Reading substitutions in an antibody against a Porphyromonas protein

The target is a T9SS type A sorting domain-containing protein from Porphyromonas, possibly just one domain of it. The binder is an antibody Fv. Nothing here is measured: every structure and outcome is a computed prediction.

Target: MSSIIATGEEPSEEERDEPKEFNEILGDTQIRLYPNSVESVLTISIGSLEDKGKYAIFNMHGSLVLQGSLNHGDTKVDMSRLPAGNYAMRLFIGKEQSTWKIIKK

Starting design: VH: EVQLVESGGGLVQPGGSLRLSCAASGFTLSSYVMSWVRQAPGKGLEWVASIDESGSMTDYADSVKGRFTISADTSKNTAYLQMNSLRAEDTAVYYCARTNRRTNANVLWGQGTLVTVSS VL: DIQMTQSPSSLSASVGDRVTITCRASQDILLQLAWYQQKPGKAPKLLIYSADDLQSGVPSRFSGSGSGTDFTLTISSLQPEDFATYYCQQDFGFMTTFGQGTKVEIK

Predicted structure:
Amino acid sequence: MSSIIATGEEPSEEERDEPKEFNEILGDTQIRLYPNSVESVLTISIGSLEDKGKYAIFNMHGSLVLQGSLNHGDTKVDMSRLPAGNYAMRLFIGKEQSTWKIIKK
Amino acid sequence: EVQLVESGGGLVQPGGSLRLSCAASGFTLSSYVMSWVRQAPGKGLEWVASIDESGSMTDYADSVKGRFTISADTSKNTAYLQMNSLRAEDTAVYYCARTNRRTNANVLWGQGTLVTVSS
Amino acid sequence: DIQMTQSPSSLSASVGDRVTITCRASQDILLQLAWYQQKPGKAPKLLIYSADDLQSGVPSRFSGSGSGTDFTLTISSLQPEDFATYYCQQDFGFMTTFGQGTKVEIK
């Protein structure tokens, strides 16, 4: 039942602000991304991280605009200086990857 | 048992169009990323386009953007490459490949189909 | 675009030789590199993925190494069936790119 994010009308007091997020298991690691429509900061939440983790953000021309290391728990990515638009983020954990669409407002 | 078979190549004049097909057997196309990779005669490999499992995310090489369209028909278990406004530099053997979405490696390849763009 | 500089462009070797082929990326691509073998008239065949992982069914004389910008494919003892063209491919960037290839020929 730990995967249920919102099923009723009244969440727990720690869960009152439910962000728009995406979930995926990459390797054995649960990943949460929020928000996928970002004003300034994107949060990458990692349940457990046994392997090295990195993120890379590309603009829609394919150019790398940000990159960094993933942390166990939360990694906060400051996108405030990026122009508004659509971005692709790639996550690399160990030898696996996933790609995500991110909207910067 | 598990294979990809390309078809639809041929000779076409500059400015013309062709549609390539990539028929999959032994696995369900909608469970994998599919890619097109081409190779001009005597030259190296060039990625052309990819389509994700859902068919909603597509990517293209800059050299083909606006002219080529990748698609998939799950009912026929077939991926397609629609090639419009063809140019002499598009002459190549076109391969389709099944791409592992976690490693991005092209694990399974078809035999290729030749496209020749010539007056 | 991420440019892949592969070297040498060709080499001649004898059966039993140790062969090394290098691939350099124009920027850090982590471990996101694959190696392919291609024989004339055939489709490429995946040898190595994620820089150093051997694809199922590929002989153990093939190995990959490197990370970041510099990568190597090694054939520890060249066999007659290994005379082919070898390509690296980066898959870090949004648009993937291949090296120009290395042709391995019989001396």

H: and L: mark heavy- and light-chain residues, numbered sequentially along each chain; target residues have no prefix. Initially, CDR-H3 reaches Glu24 and Gln97, CDR-L1 and CDR-L2 gather around Phe92 and Lys95, and CDR-L3 lies across Ala56, Phe58 and Arg90. Each variant is compared with the template, the best design so far, which stays unless a replacement is stated.

Problem: What follows from H:Arg102 to Gly with L:Leu30 to Asp?

Solution: The variant is predicted to bind much more weakly and cannot be placed reliably. Glycine gives up arginine's salt bridge to Glu24, while aspartate puts charge where leucine touched Lys54 and Phe92. Either could be responsible.

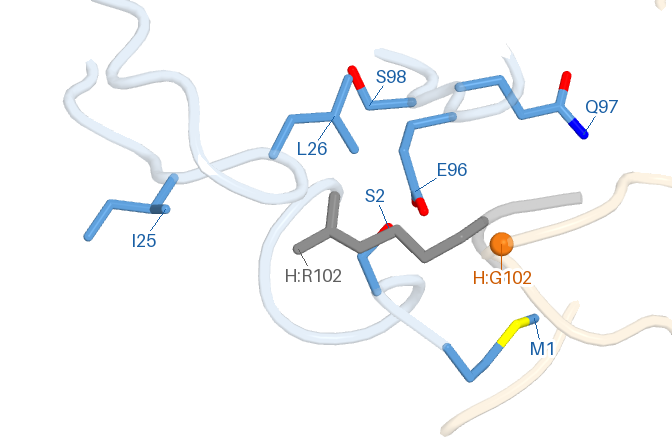
H:Arg102 to Gly near Ile25, Leu26 and Glu96, with the old side chain gray, the new orange and target residues blue. Throughout, dashed lines are the polar contacts of just the one model drawn; the text counts only contacts that most of the models share.

Problem: What does L:Leu30 to Gln do alone?

Solution: The predicted effect is strongly negative, with no dependable pose. A flexible polar amide probably covers Phe92's ring less well than leucine.

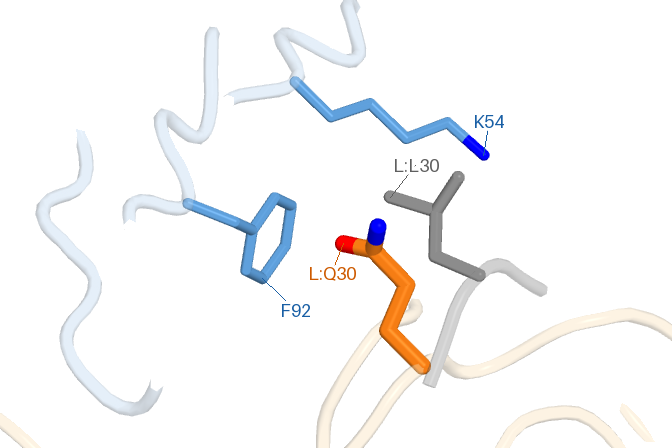
L:Leu30 to Gln beside Lys54 and Phe92.

Problem: How does L:Phe94 to Asn fare in CDR-L3?

Solution: Predicted binding is about unchanged. Asparagine keeps the contact with Ala88 but not Gly62, and the pose shifts, costing H:Arg102 its Glu24 salt bridge. A ring seems dispensable here.

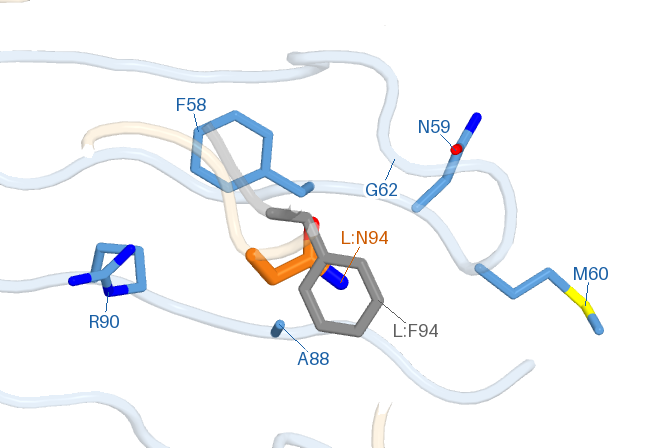
L:Phe94 to Asn near Gly62 and Ala88.

Problem: What about L:Gly93 to Ser?

Solution: The predicted effect is neutral. A backbone hydrogen bond to Arg90 gives way to contact with Phe58, perhaps an even trade.

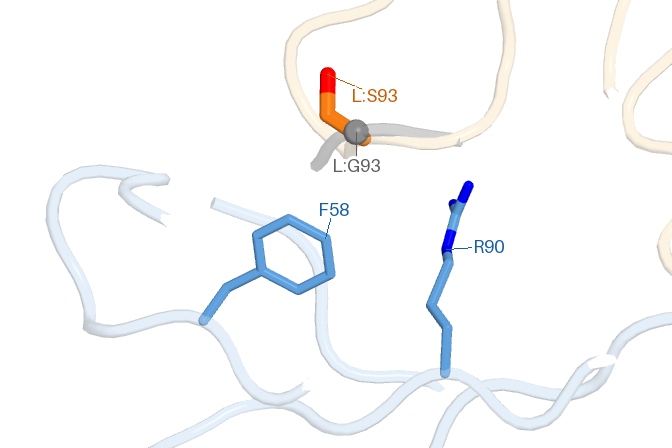
L:Gly93 to Ser beside Phe58 and Arg90.

Problem: What happens with L:Leu31 to Lys and L:Gln32 to Ala?

Solution: This pair is predicted to bind far more weakly, and its placement is uncertain. Leucine lay against Lys95, which may repel another lysine; glutamine touched Phe92. The two effects cannot be separated.

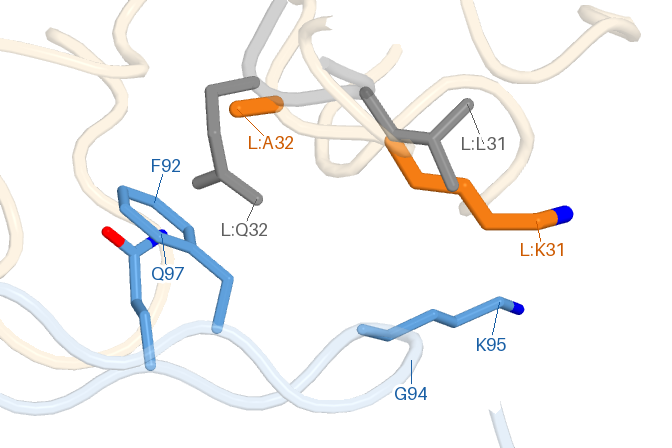
L:Leu31 to Lys and L:Gln32 to Ala near Phe92 and Lys95.

Problem: How does L:Phe92 to Asn compare?

Solution: The predicted effect is strongly negative, and no credible pose emerges. The binder's ring rested on Ala56, Phe58 and the target's own Phe92, a nonpolar patch that a small amide probably cannot fill.

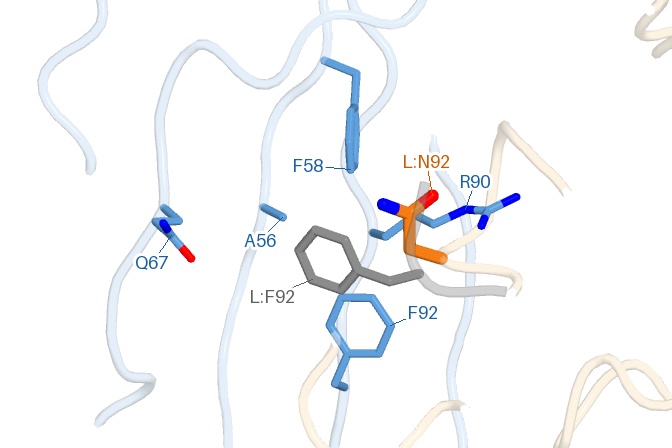
L:Phe92 to Asn, overlaid on the template's pose, near Ala56, Phe58 and Phe92.

Problem: What comes of L:Leu31 to Ala with L:Phe92 to Leu?

Solution: The variant is predicted to bind much more weakly, without a settled pose. Both side chains stay nonpolar but shrink, so lost coverage of Lys95, the aromatic patch or both may be responsible.

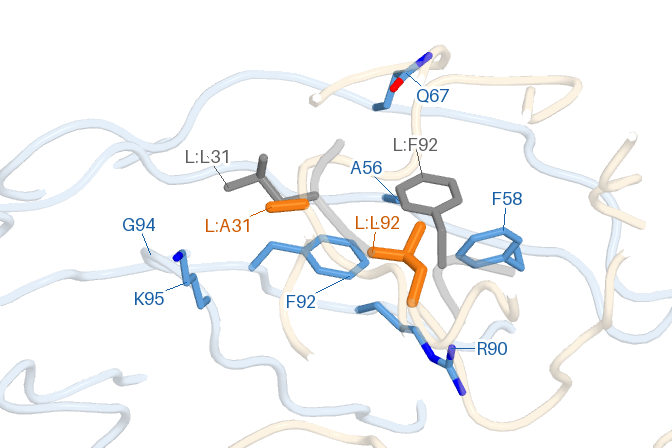
L:Leu31 to Ala and L:Phe92 to Leu, overlaid on the template's pose, near Phe58, Phe92 and Lys95.

Problem: And L:Phe92 to Glu?

Solution: It is predicted to bind more weakly. In a shifted pose, glutamate pairs with Lys54 and still touches Phe92, but leaves Ala56 and Phe58. The salt bridge apparently cannot repay the lost packing.

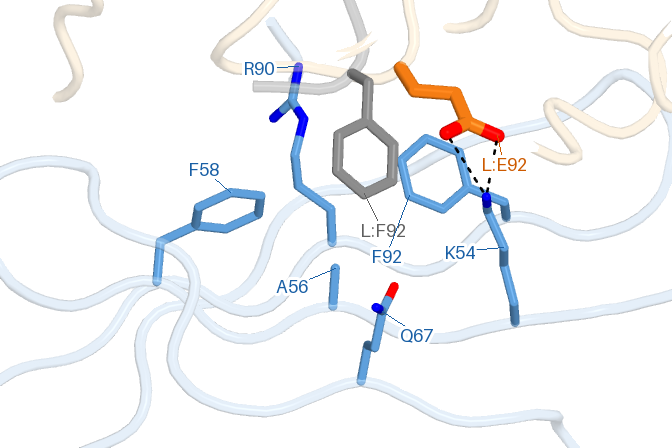
L:Phe92 to Glu among Lys54, Ala56, Phe58 and Phe92.

Problem: What do H:Arg101 to Leu and H:Asn104 to Ile do in CDR-H3?

Solution: Predicted binding stays about level. The pose moves, and leucine exchanges arginine's Glu24 salt bridge for contact with Arg90 and Thr99. Isoleucine loses asparagine's hydrogen bond to Gln97. Gains and losses may cancel.

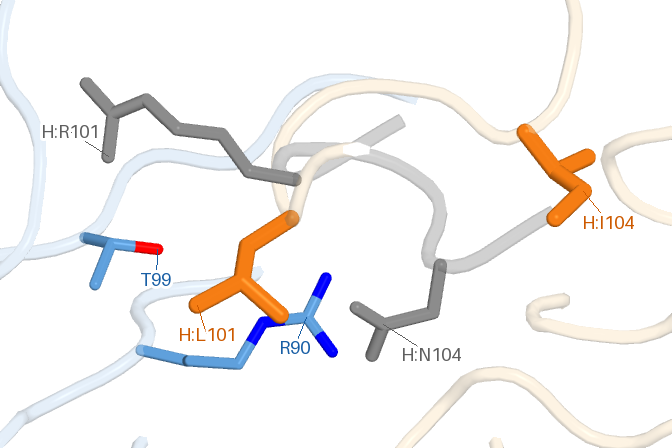
H:Arg101 to Leu and H:Asn104 to Ile near Arg90 and Thr99, with the old binder overlaid on the new pose.

Problem: What is the effect of L:Leu30 to Tyr?

Solution: The variant is predicted to bind more tightly and becomes the template. Tyrosine retains contact with Lys54 and Phe92 and adds hydrogen bonds to the backbones of Lys52 and Gly94, suggesting that a ring with a polar tip suits this spot. As the pose shifts, L:Asp28 pairs with Lys54, while H:Arg102 loses its Glu24 salt bridge.

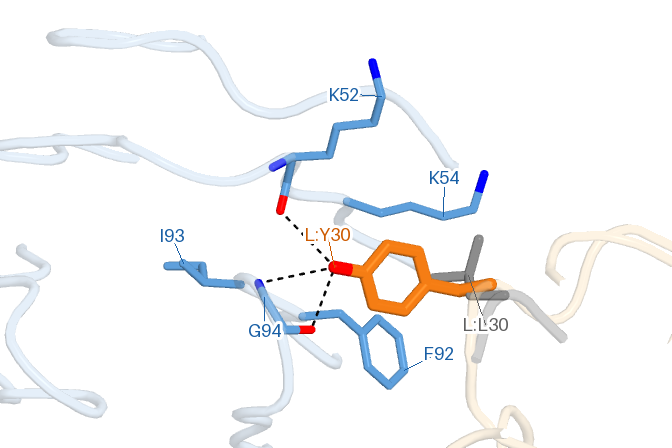
L:Leu30 to Tyr among Lys52, Lys54, Phe92 and Gly94.

Problem: How do L:Asp91 to Asn and L:Phe94 to Met fare together?

Solution: The predicted effect is positive, and both enter the template. Asparagine sheds a charge but keeps the backbone bond to Arg90. Flexible methionine holds phenylalanine's current contacts with Phe58, Ala88 and Arg90 and adds Thr99. H:Arg101 and H:Arg102 both gain salt bridges to Glu24. Neither substitution can be credited alone.

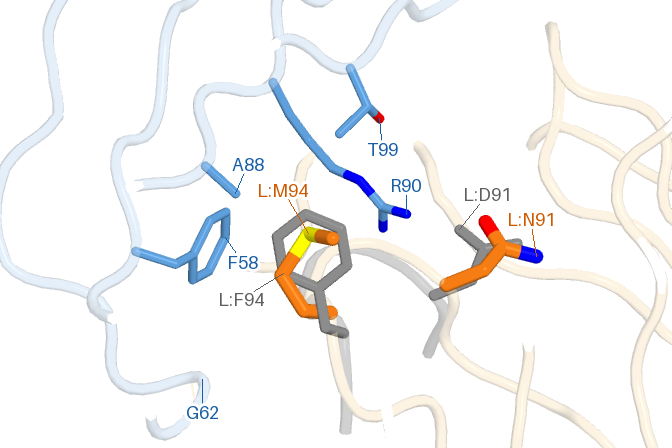
L:Asp91 to Asn and L:Phe94 to Met near Phe58, Arg90 and Thr99.

Problem: What about H:Arg102 to Thr with L:Phe92 to His?

Solution: This variant is predicted to bind far more weakly, and its position is unresolved. Threonine cannot form arginine's Glu24 salt bridge, and histidine brings polarity to the Phe58 patch. Either may matter.

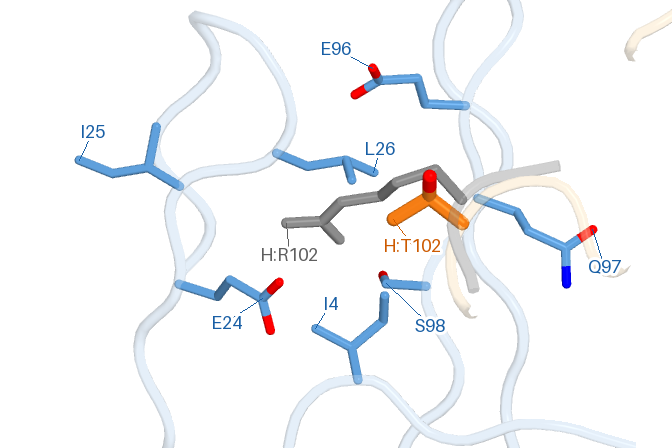
H:Arg102 to Thr near Glu24, Leu26 and Glu96.

Problem: What follows from H:Ser56 to Asp with H:Asn104 to Gln?

Solution: Little change in binding is predicted. Serine had no lasting contact, and aspartate only grazes Lys101. The longer glutamine moves its hydrogen bond from Gln97 to Arg90 and touches both, for no net gain from the pair.

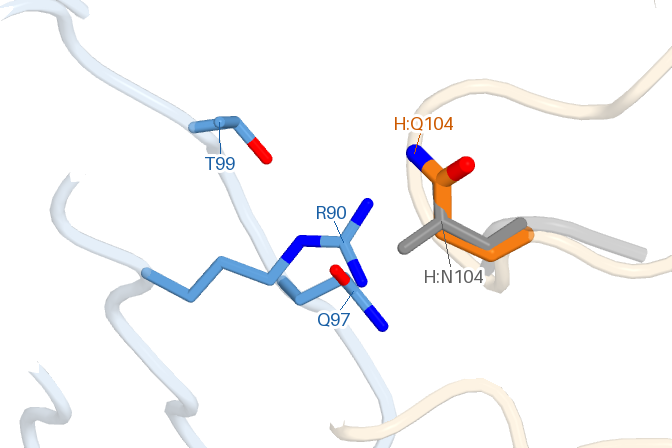
H:Asn104 to Gln beside Arg90 and Gln97.

Problem: How do L:Tyr30 to Phe and L:Ser50 to Asp compare?

Solution: The predicted effect is strongly negative. Phenylalanine still touches Phe92 but, lacking a hydroxyl, loses the bonds to Lys52 and Gly94. Aspartate loses serine's bond to the Lys95 backbone, and both Glu24 salt bridges vanish. These losses plausibly add up.

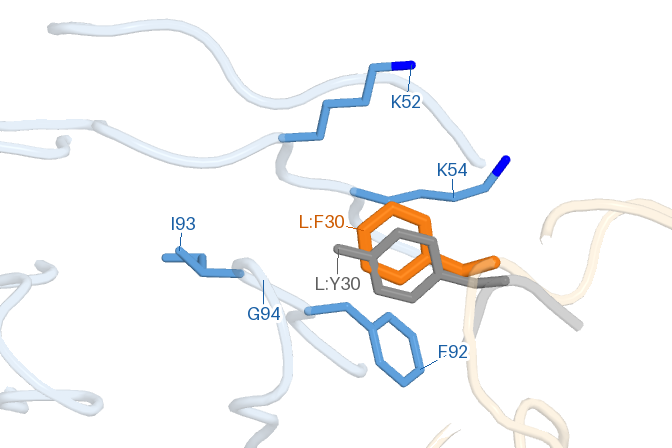
L:Tyr30 to Phe near Lys52, Phe92 and Gly94.

Problem: What does L:Gln32 to Phe do?

Solution: It is predicted to bind more weakly. The ring reaches past Phe92 to Lys95, Glu96 and Gln97, but L:Tyr30 loses its bond to Gly94. Bulk here may disturb a better-placed neighbour.

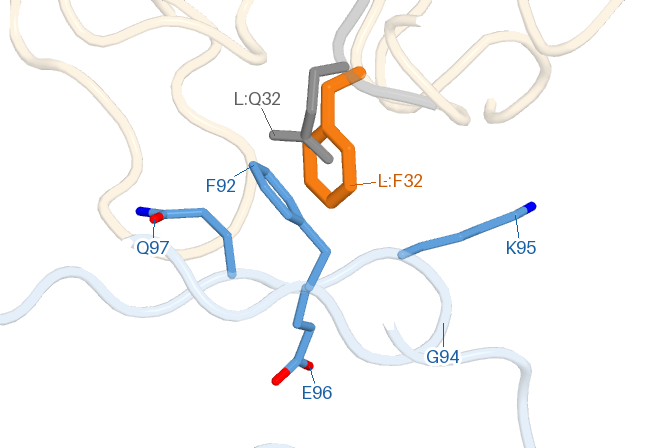
L:Gln32 to Phe among Phe92, Lys95, Glu96 and Gln97.

Problem: What happens with L:Tyr30 to Arg and L:Asp52 to Leu?

Solution: The pair is predicted to bind much more weakly, with no trustworthy pose. Arginine replaces the hydrogen-bonding ring with positive charge near Lys52 and Lys54, and leucine cannot keep the Lys95 salt bridge. Both may contribute.

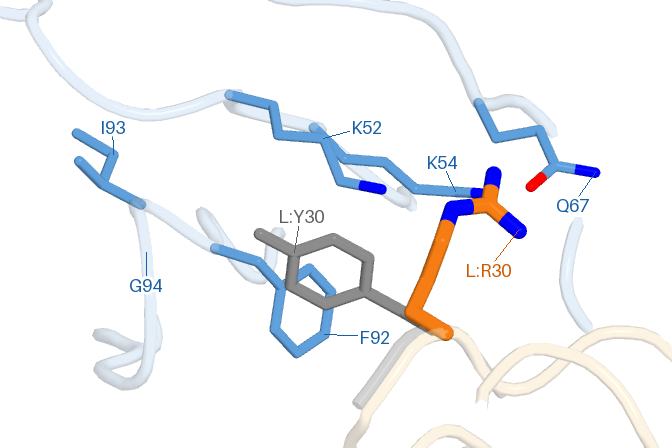
L:Tyr30 to Arg, overlaid on the template's pose, near Lys52, Lys54 and Phe92.

Problem: And H:Gly55 to Ala with L:Met94 to Glu?

Solution: The predicted effect is strongly negative. Glutamate stays on Phe58 and Ala88 and pairs with Arg90, but loses Thr99. H:55 has no stable contact before or after. The contacts hardly explain so large a drop; buried charge or CDR-H2 strain might.

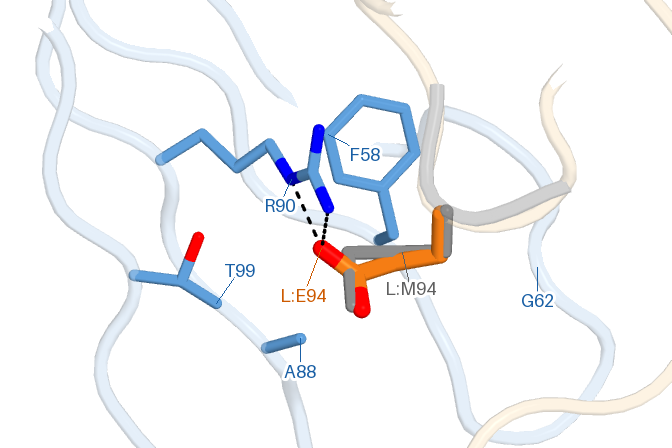
L:Met94 to Glu among Phe58, Ala88, Arg90 and Thr99.

Problem: What comes of H:Asn104 to Gln with L:Gln32 to Ala?

Solution: The variant is predicted to bind more tightly, and both substitutions are kept. H:Gln104 again bonds to Arg90, while alanine only brushes Phe92 and Gln97. L:Tyr30 now rests against Gly94, and L:Asn91 gains a backbone bond to Gln97 as H:Arg101 loses one. Alanine may make room, though neither substitution is tested alone.

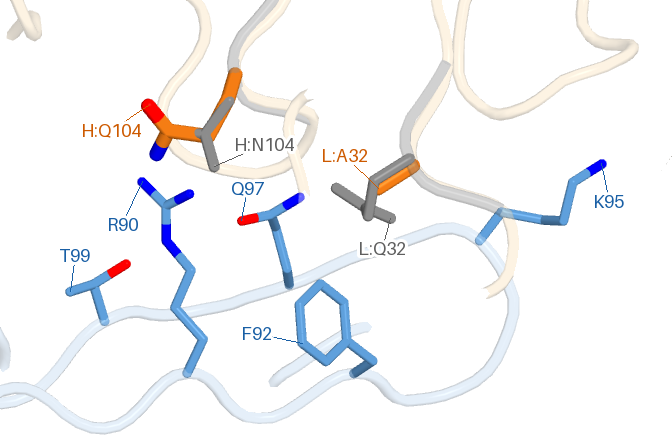
H:Asn104 to Gln and L:Gln32 to Ala near Arg90, Phe92 and Gln97.

This is the best design overall, carrying H:Gln104, L:Tyr30, L:Ala32, L:Asn91 and L:Met94. It has a confidently modelled interface and is predicted to bind far more tightly than the start.

Final design: VH: EVQLVESGGGLVQPGGSLRLSCAASGFTLSSYVMSWVRQAPGKGLEWVASIDESGSMTDYADSVKGRFTISADTSKNTAYLQMNSLRAEDTAVYYCARTNRRTQANVLWGQGTLVTVSS VL: DIQMTQSPSSLSASVGDRVTITCRASQDIYLALAWYQQKPGKAPKLLIYSADDLQSGVPSRFSGSGSGTDFTLTISSLQPEDFATYYCQQNFGMMTTFGQGTKVEIK

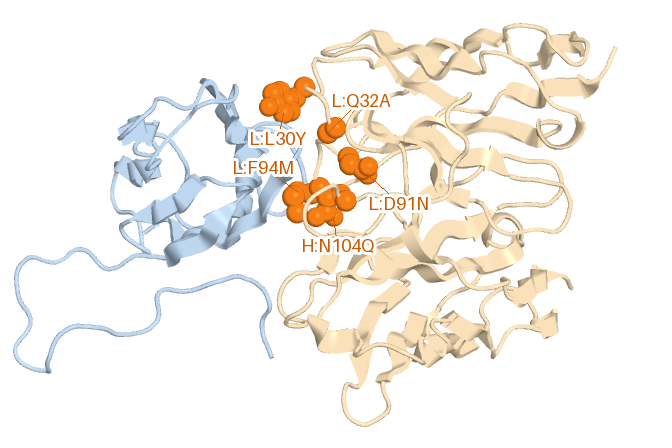
The final complex, with the target pale blue, the binder pale orange and changed side chains as orange spheres.

The predictions favor phenylalanine at L:92, covering Ala56, Phe58 and Phe92, and tyrosine at L:30, combining packing with bonds to the Lys52 and Gly94 backbones. They support keeping H:Arg102 by Glu24 and Glu96, and L:Leu31, L:Ser50 and L:Asp52 around Lys95, although these are only changed in pairs. Around Arg90, they favor uncharged residues: L:Asn91, L:Met94 and, in combination with a small L:Ala32, H:Gln104.

They argue against polar replacements at L:92, glutamine at L:30 and bulk at L:32. A new salt bridge or extra contact is not expected to help if it costs nonpolar packing or well-placed hydrogen bonds.